The target, the bacterial Clp protease adapter protein ClpS: MPGTAPLPTRKKESETDQDARKAPLWKVIFHNDNKTTMNFVIYVLMQFFGHSLERATEIMLDVHKTGQGIAGVYPREVAELKQEQTVSAARGQKFPLVVTIEADE

The starting design, an 84-residue minibinder: SPEYARAVREAFERLVEALAEVARPDEAEELRRRLYRAYRSLDIRDPRFGPRLKAAIVRLADRFGANLGDVDEPLLDLADALDQ

Modelled complex:
Amino acid sequence: MPGTAPLPTRKKESETDQDARKAPLWKVIFHNDNKTTMNFVIYVLMQFFGHSLERATEIMLDVHKTGQGIAGVYPREVAELKQEQTVSAARGQKFPLVVTIEADE
Amino acid sequence: SPEYARAVREAFERLVEALAEVARPDEAEELRRRLYRAYRSLDIRDPRFGPRLKAAIVRLADRFGANLGDVDEPLLDLADALDQ
């Protein structure tokens, strides 16, 4: 039966918890497509991610020009919420916007 | 630099005309006027000139019902000129 020694498991689980107590932040990434409008992307970036019009426009242009853009960086649960909110709003407008999250290492 | 200012102005002028073509016909001239007013109100030497100009363009396009997707090429050309 594979496993770690009992001493390292209990104390090291506590130390591992301490080592991971500052969980990494997660990037919320928008991906370009040919149907989601630029205006909708700007709207979501302002309303759900709290960006100014200036910053939302910059992110939208990055998405359009390079294929993707970082909408924001958050603790994992918040990033998941932002992802779900954005996808739900996009599908309500029949836009196929793809939103992913990944650890911000 | 005079070359930078010229490139930005020319890209902006092309975008203004593209936006006017897709705006409602009875509002195209007002849109032109407001876009040029916004341009003149900003200081090209300010590091925030580019972001502020792009934001003003987006705000005015939205107010006048101009779809940014219809002018994506001149919009990207202006963004590229501003990033030089």

The site on ClpS was mostly helical, with nonpolar M38, I42, L53 and L61 lying among polar N39, T57 and H64 and charged E54, E58 and K65. From binder helix 3, P51, A55, V58 and R59 together covered target I42, L53, E54 and T57. From helix 4, L68, L75, L76 and D80 reached target M38, N39, L61, H64 and K65. All structures and binding effects below were computed, not measured.

The first design carried L68K, which appeared detrimental to predicted binding. In helix 4, leucine had rested against target M38 and N39, whereas the lysine variant could not be placed with confidence. A charge was probably costly beside the nonpolar methionine.

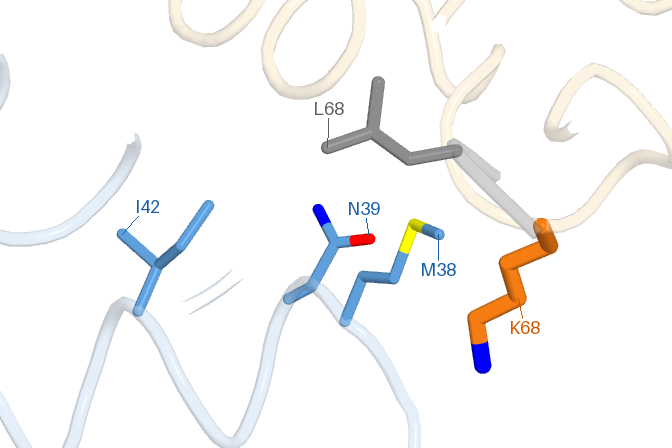
L68K laid onto the earlier design's pose, with the old side chain gray, the new one orange and target M38, N39 and I42 blue. Each close-up shows one of several predicted models, with close polar atoms joined by dashes; the text follows the consensus of the predictions, so the two can differ.

The binder bearing L68H was predicted to stick to the target worse than the running best, still the starting design. No reliable arrangement emerged, suggesting that a flat, polar ring was a poor substitute for leucine against target M38 and N39.

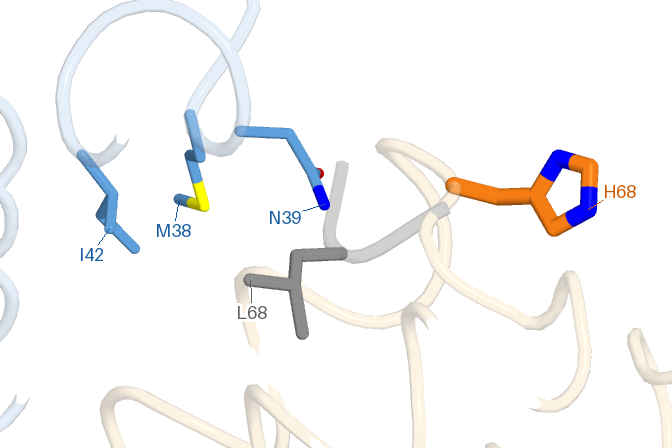
L68H laid onto the earlier pose, beside target M38, N39 and I42.

Following D80G, the target was expected to be bound less well than by the running best. Glycine removed the carboxylate that had paired with target K65, and the binder's position became uncertain. Its flexibility may also have loosened helix 4.

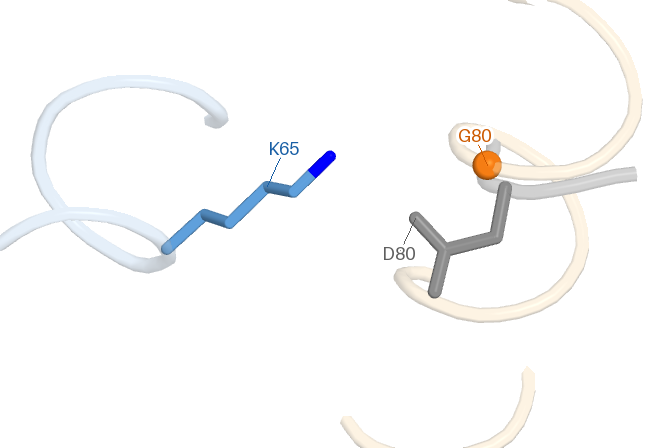
D80G with target K65.

Set against the running best, the L68W variant was the weaker predicted binder. Leucine's packing on target M38 and N39 gave way to an ill-defined complex. Tryptophan is largely nonpolar, so size and shape seemed to matter here as well.

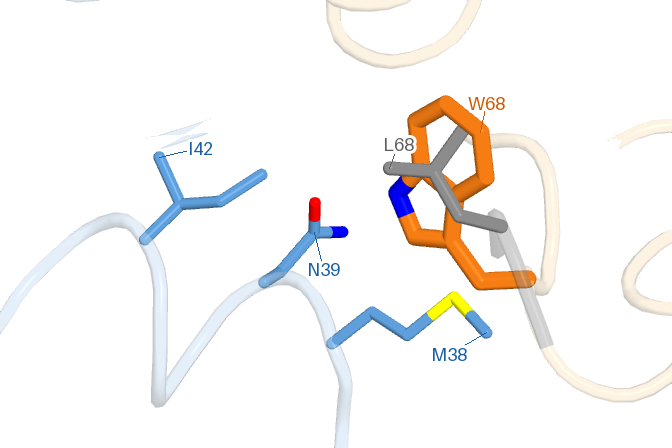
L68W near target M38, N39 and I42.

The G69S variant was predicted to bind far more strongly and became the running best. Glycine in helix 4 had only grazed target M38, but serine hydrogen-bonded to that residue's backbone. Elsewhere, binder R48 gained a salt bridge with target E54. The small hydroxyl plausibly fixed helix 4 in place without crowding the target.

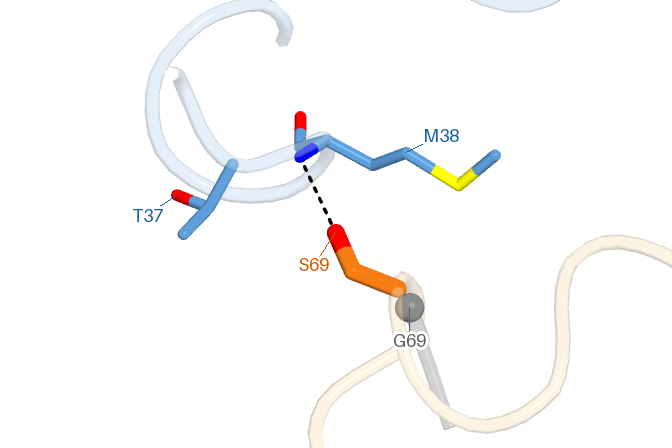
G69S beside target T37 and M38.

On this new background, D80Y appeared highly detrimental to modelled binding. The salt bridge from helix 4 to target K65 was gone, and no dependable complex was found. A bulky, neutral ring presumably could not replace the attraction between opposite charges.

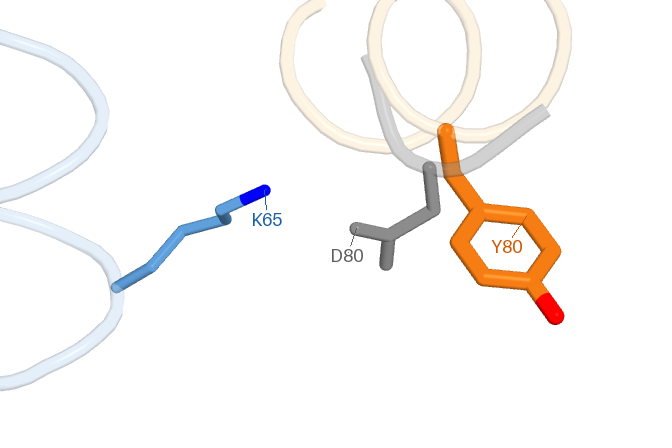
D80Y with target K65.

With V58A, the binder was expected to hold the target far less well than the running best. Valine had extended from helix 3 to target I42, L53 and T57, while the alanine variant had no clear docking position. A lone methyl was probably too small to fill that patch.

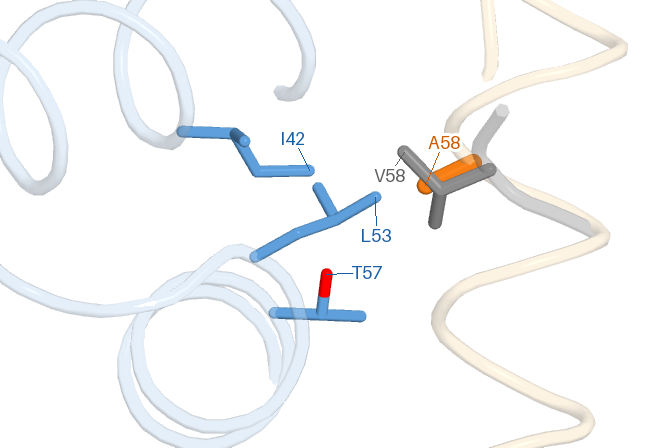
V58A among target I42, L53 and T57.

After L75I, predicted binding fell far below that of the running best. Leucine in helix 4 had leaned on target L61, and the new design could not be reliably positioned. The two side chains are equal in size, so isoleucine's branching next to the backbone may have disturbed the packing or the helix.

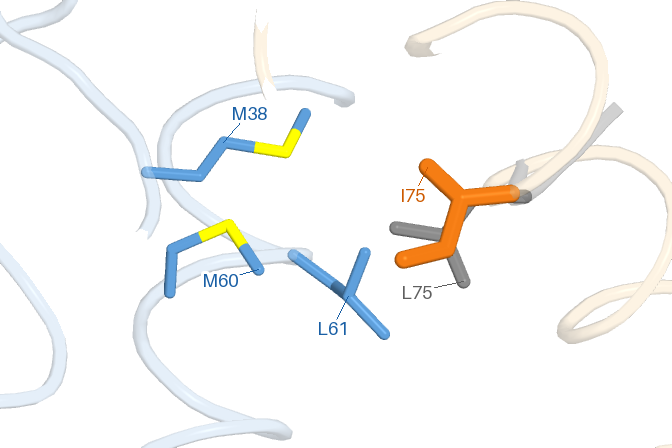
L75I near target M38, M60 and L61.

Between the S69M variant and the running best, the variant was computed to bind more weakly. Methionine reached from helix 4 to target N34, M38 and H64 but gave up the hydrogen bond to the M38 backbone. Binder V58 also lost target L53, and binder L68 lost its backbone hydrogen bond to target N39. The longer side chain may have nudged the binder out of its close fit.

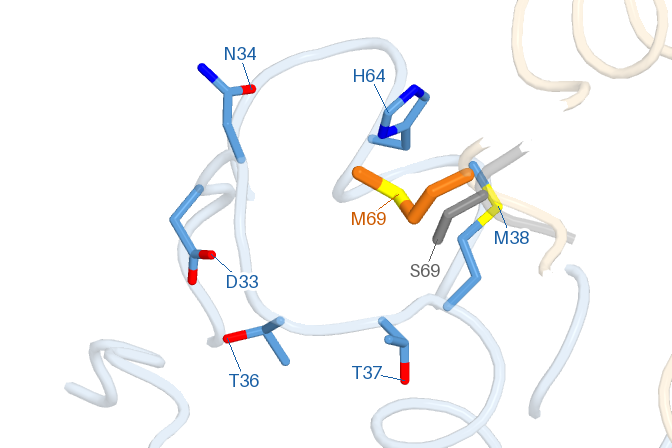
S69M with target D33, N34, T36, T37, M38 and H64.

The R48N variant was predicted to bind less strongly than the running best. Arginine in helix 3 had formed a salt bridge with target E54, whereas asparagine kept no lasting contact. It likely lacked both the reach and the charge to engage the glutamate.

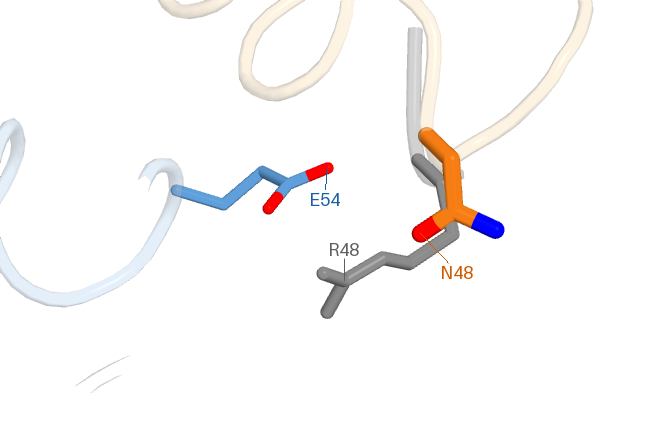
R48N with target E54.

The mutation L68T appeared very harmful to predicted binding. In the running best, this helix 4 leucine touched target M38 and N39 and made a backbone hydrogen bond to N39. Threonine left the binding mode unresolved, perhaps because it is shorter, more polar and less suited to a helix.

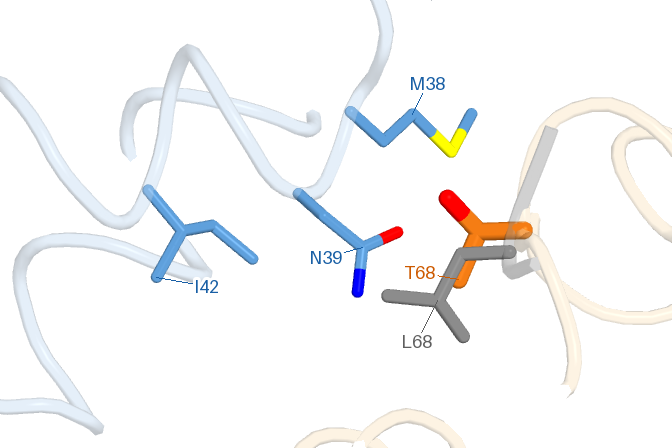
L68T laid onto the earlier pose, near target M38, N39 and I42.

The binder carrying D80S was modelled as sticking far worse than the running best. Serine offered no charge to target K65, and the complex was again uncertain. Three neutral replacements of different sizes had now fared poorly, pointing to the salt bridge as the important feature.

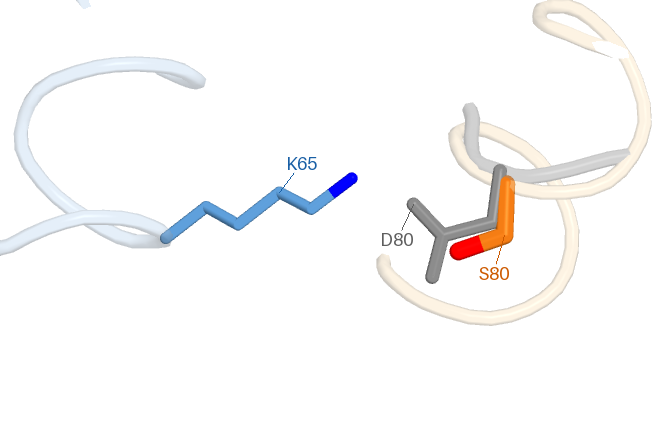
D80S laid onto the earlier pose, with target K65.

Following V58I, the target was expected to be held much more loosely than by the running best. Valine's fit against target I42, L53 and T57 gave way to no trustworthy placement. Together with the alanine result, this suggested a narrow size tolerance at this point on helix 3.

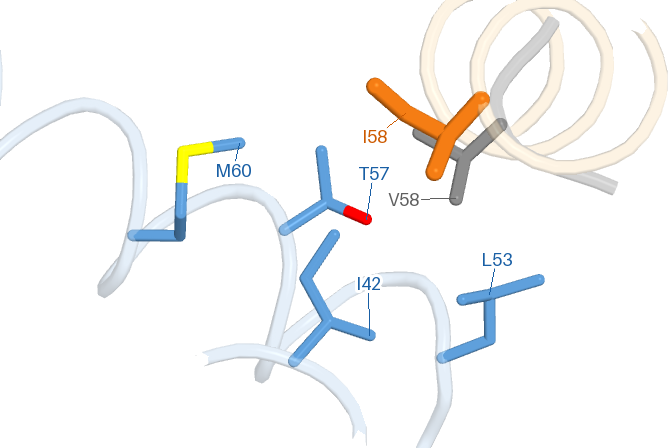
V58I among target I42, L53, T57 and M60.

Compared with the running best, the A55V variant had weaker predicted binding. Valine in helix 3 still touched target L53 and E54, as alanine had. However, binder V58 lost target L53 and T57, and the backbone hydrogen bond between binder L68 and target N39 disappeared. The added bulk may have propped the surfaces apart.

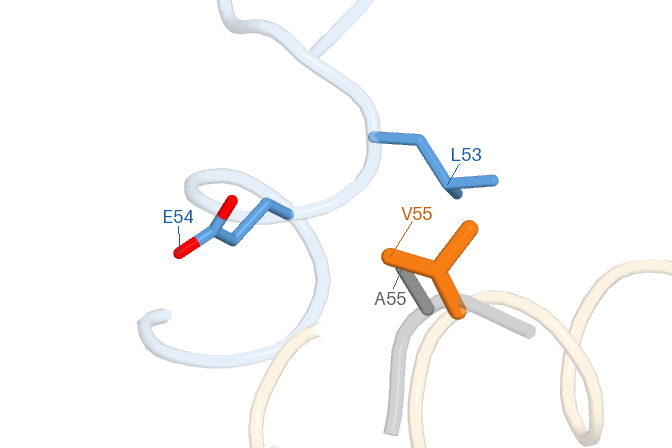
A55V beside target L53 and E54.

The A66V variant was predicted to bind more strongly, and the mutation joined G69S in the running best. Alanine in this binder loop had made no consistent contact, while valine formed a backbone hydrogen bond to target N39. Its side chain cannot hydrogen-bond, so it probably helped indirectly by favoring a suitable loop shape.

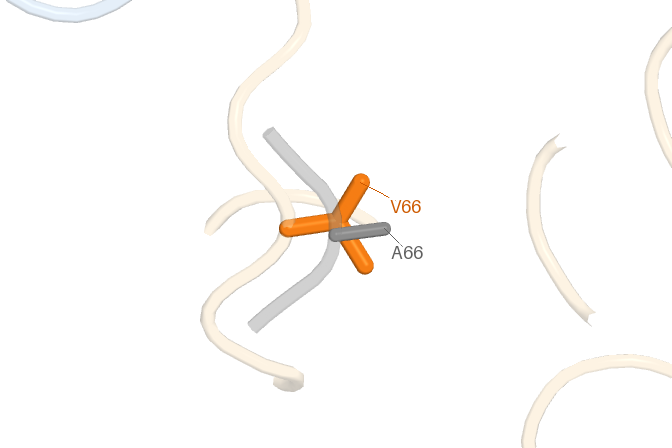
A66V, with no target residue close enough to be drawn.

V58F appeared strongly detrimental to computed binding. The ring on helix 3 kept target I42 and T57, lost L53 and added M60 and L61. Binder K54 and L75 gained contact with target L61 and M38 respectively, while binder D72 parted from M38. Despite its wider reach, phenylalanine seemed to force a poorer fit in a space suited to valine.

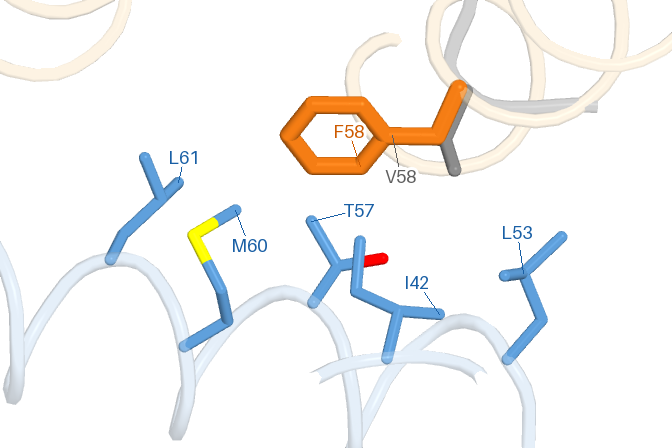
V58F among target I42, L53, T57, M60 and L61.

The binder bearing D62F was predicted to stick better than the running best and replaced it. Aspartate in helix 3 had lacked a steady partner, whereas phenylalanine lay against target N39 and I42, plausibly covering nonpolar surface that a carboxylate suited poorly. Binder L75 also gained packing on target M38, and target K65 picked up a contact from binder L76 and a salt bridge from binder D83.

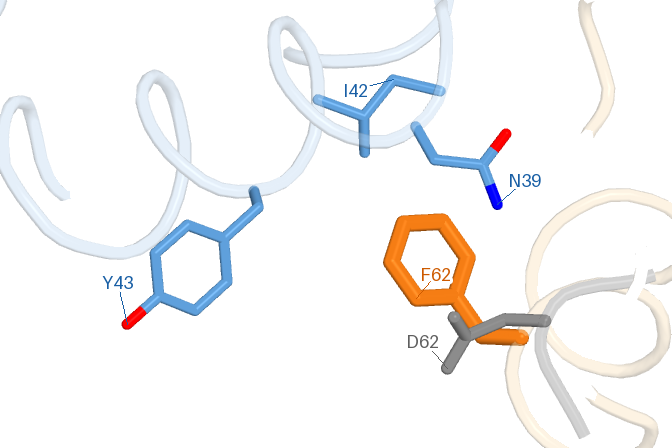
D62F beside target N39, I42 and Y43.

The best design overall combined D62F, A66V and G69S, had a confidently modelled interface and was predicted to bind far better than the start: SPEYARAVREAFERLVEALAEVARPDEAEELRRRLYRAYRSLDIRDPRFGPRLKAAIVRLAFRFGVNLSDVDEPLLDLADALDQ

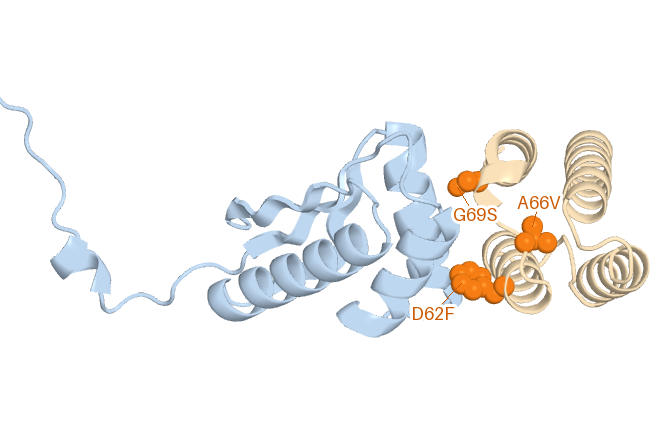
The final complex, with the target pale blue, the binder pale orange and side chains that differ from the start as orange spheres.

For this target, the predictions favored a closely fitted nonpolar center: on the binder, a small alanine at 55, valine at 58, an aromatic ring at 62 and leucines at 68 and 75. They also favored hydrogen bonds around target M38 and N39, made by a small hydroxyl at binder 69 and through backbone contacts at V66 and L68. Complementary charges completed the interface, with binder R48 and K54 facing target E54 and E58, and binder D80 and D83 facing target K65, although binder K54 and D83 were never varied. The predictions disfavored neutral replacements at binder 48 and 80, added bulk at 55, a long side chain at 69, a smaller or larger one at 58, and every substitute tried for the leucines at 68 and 75.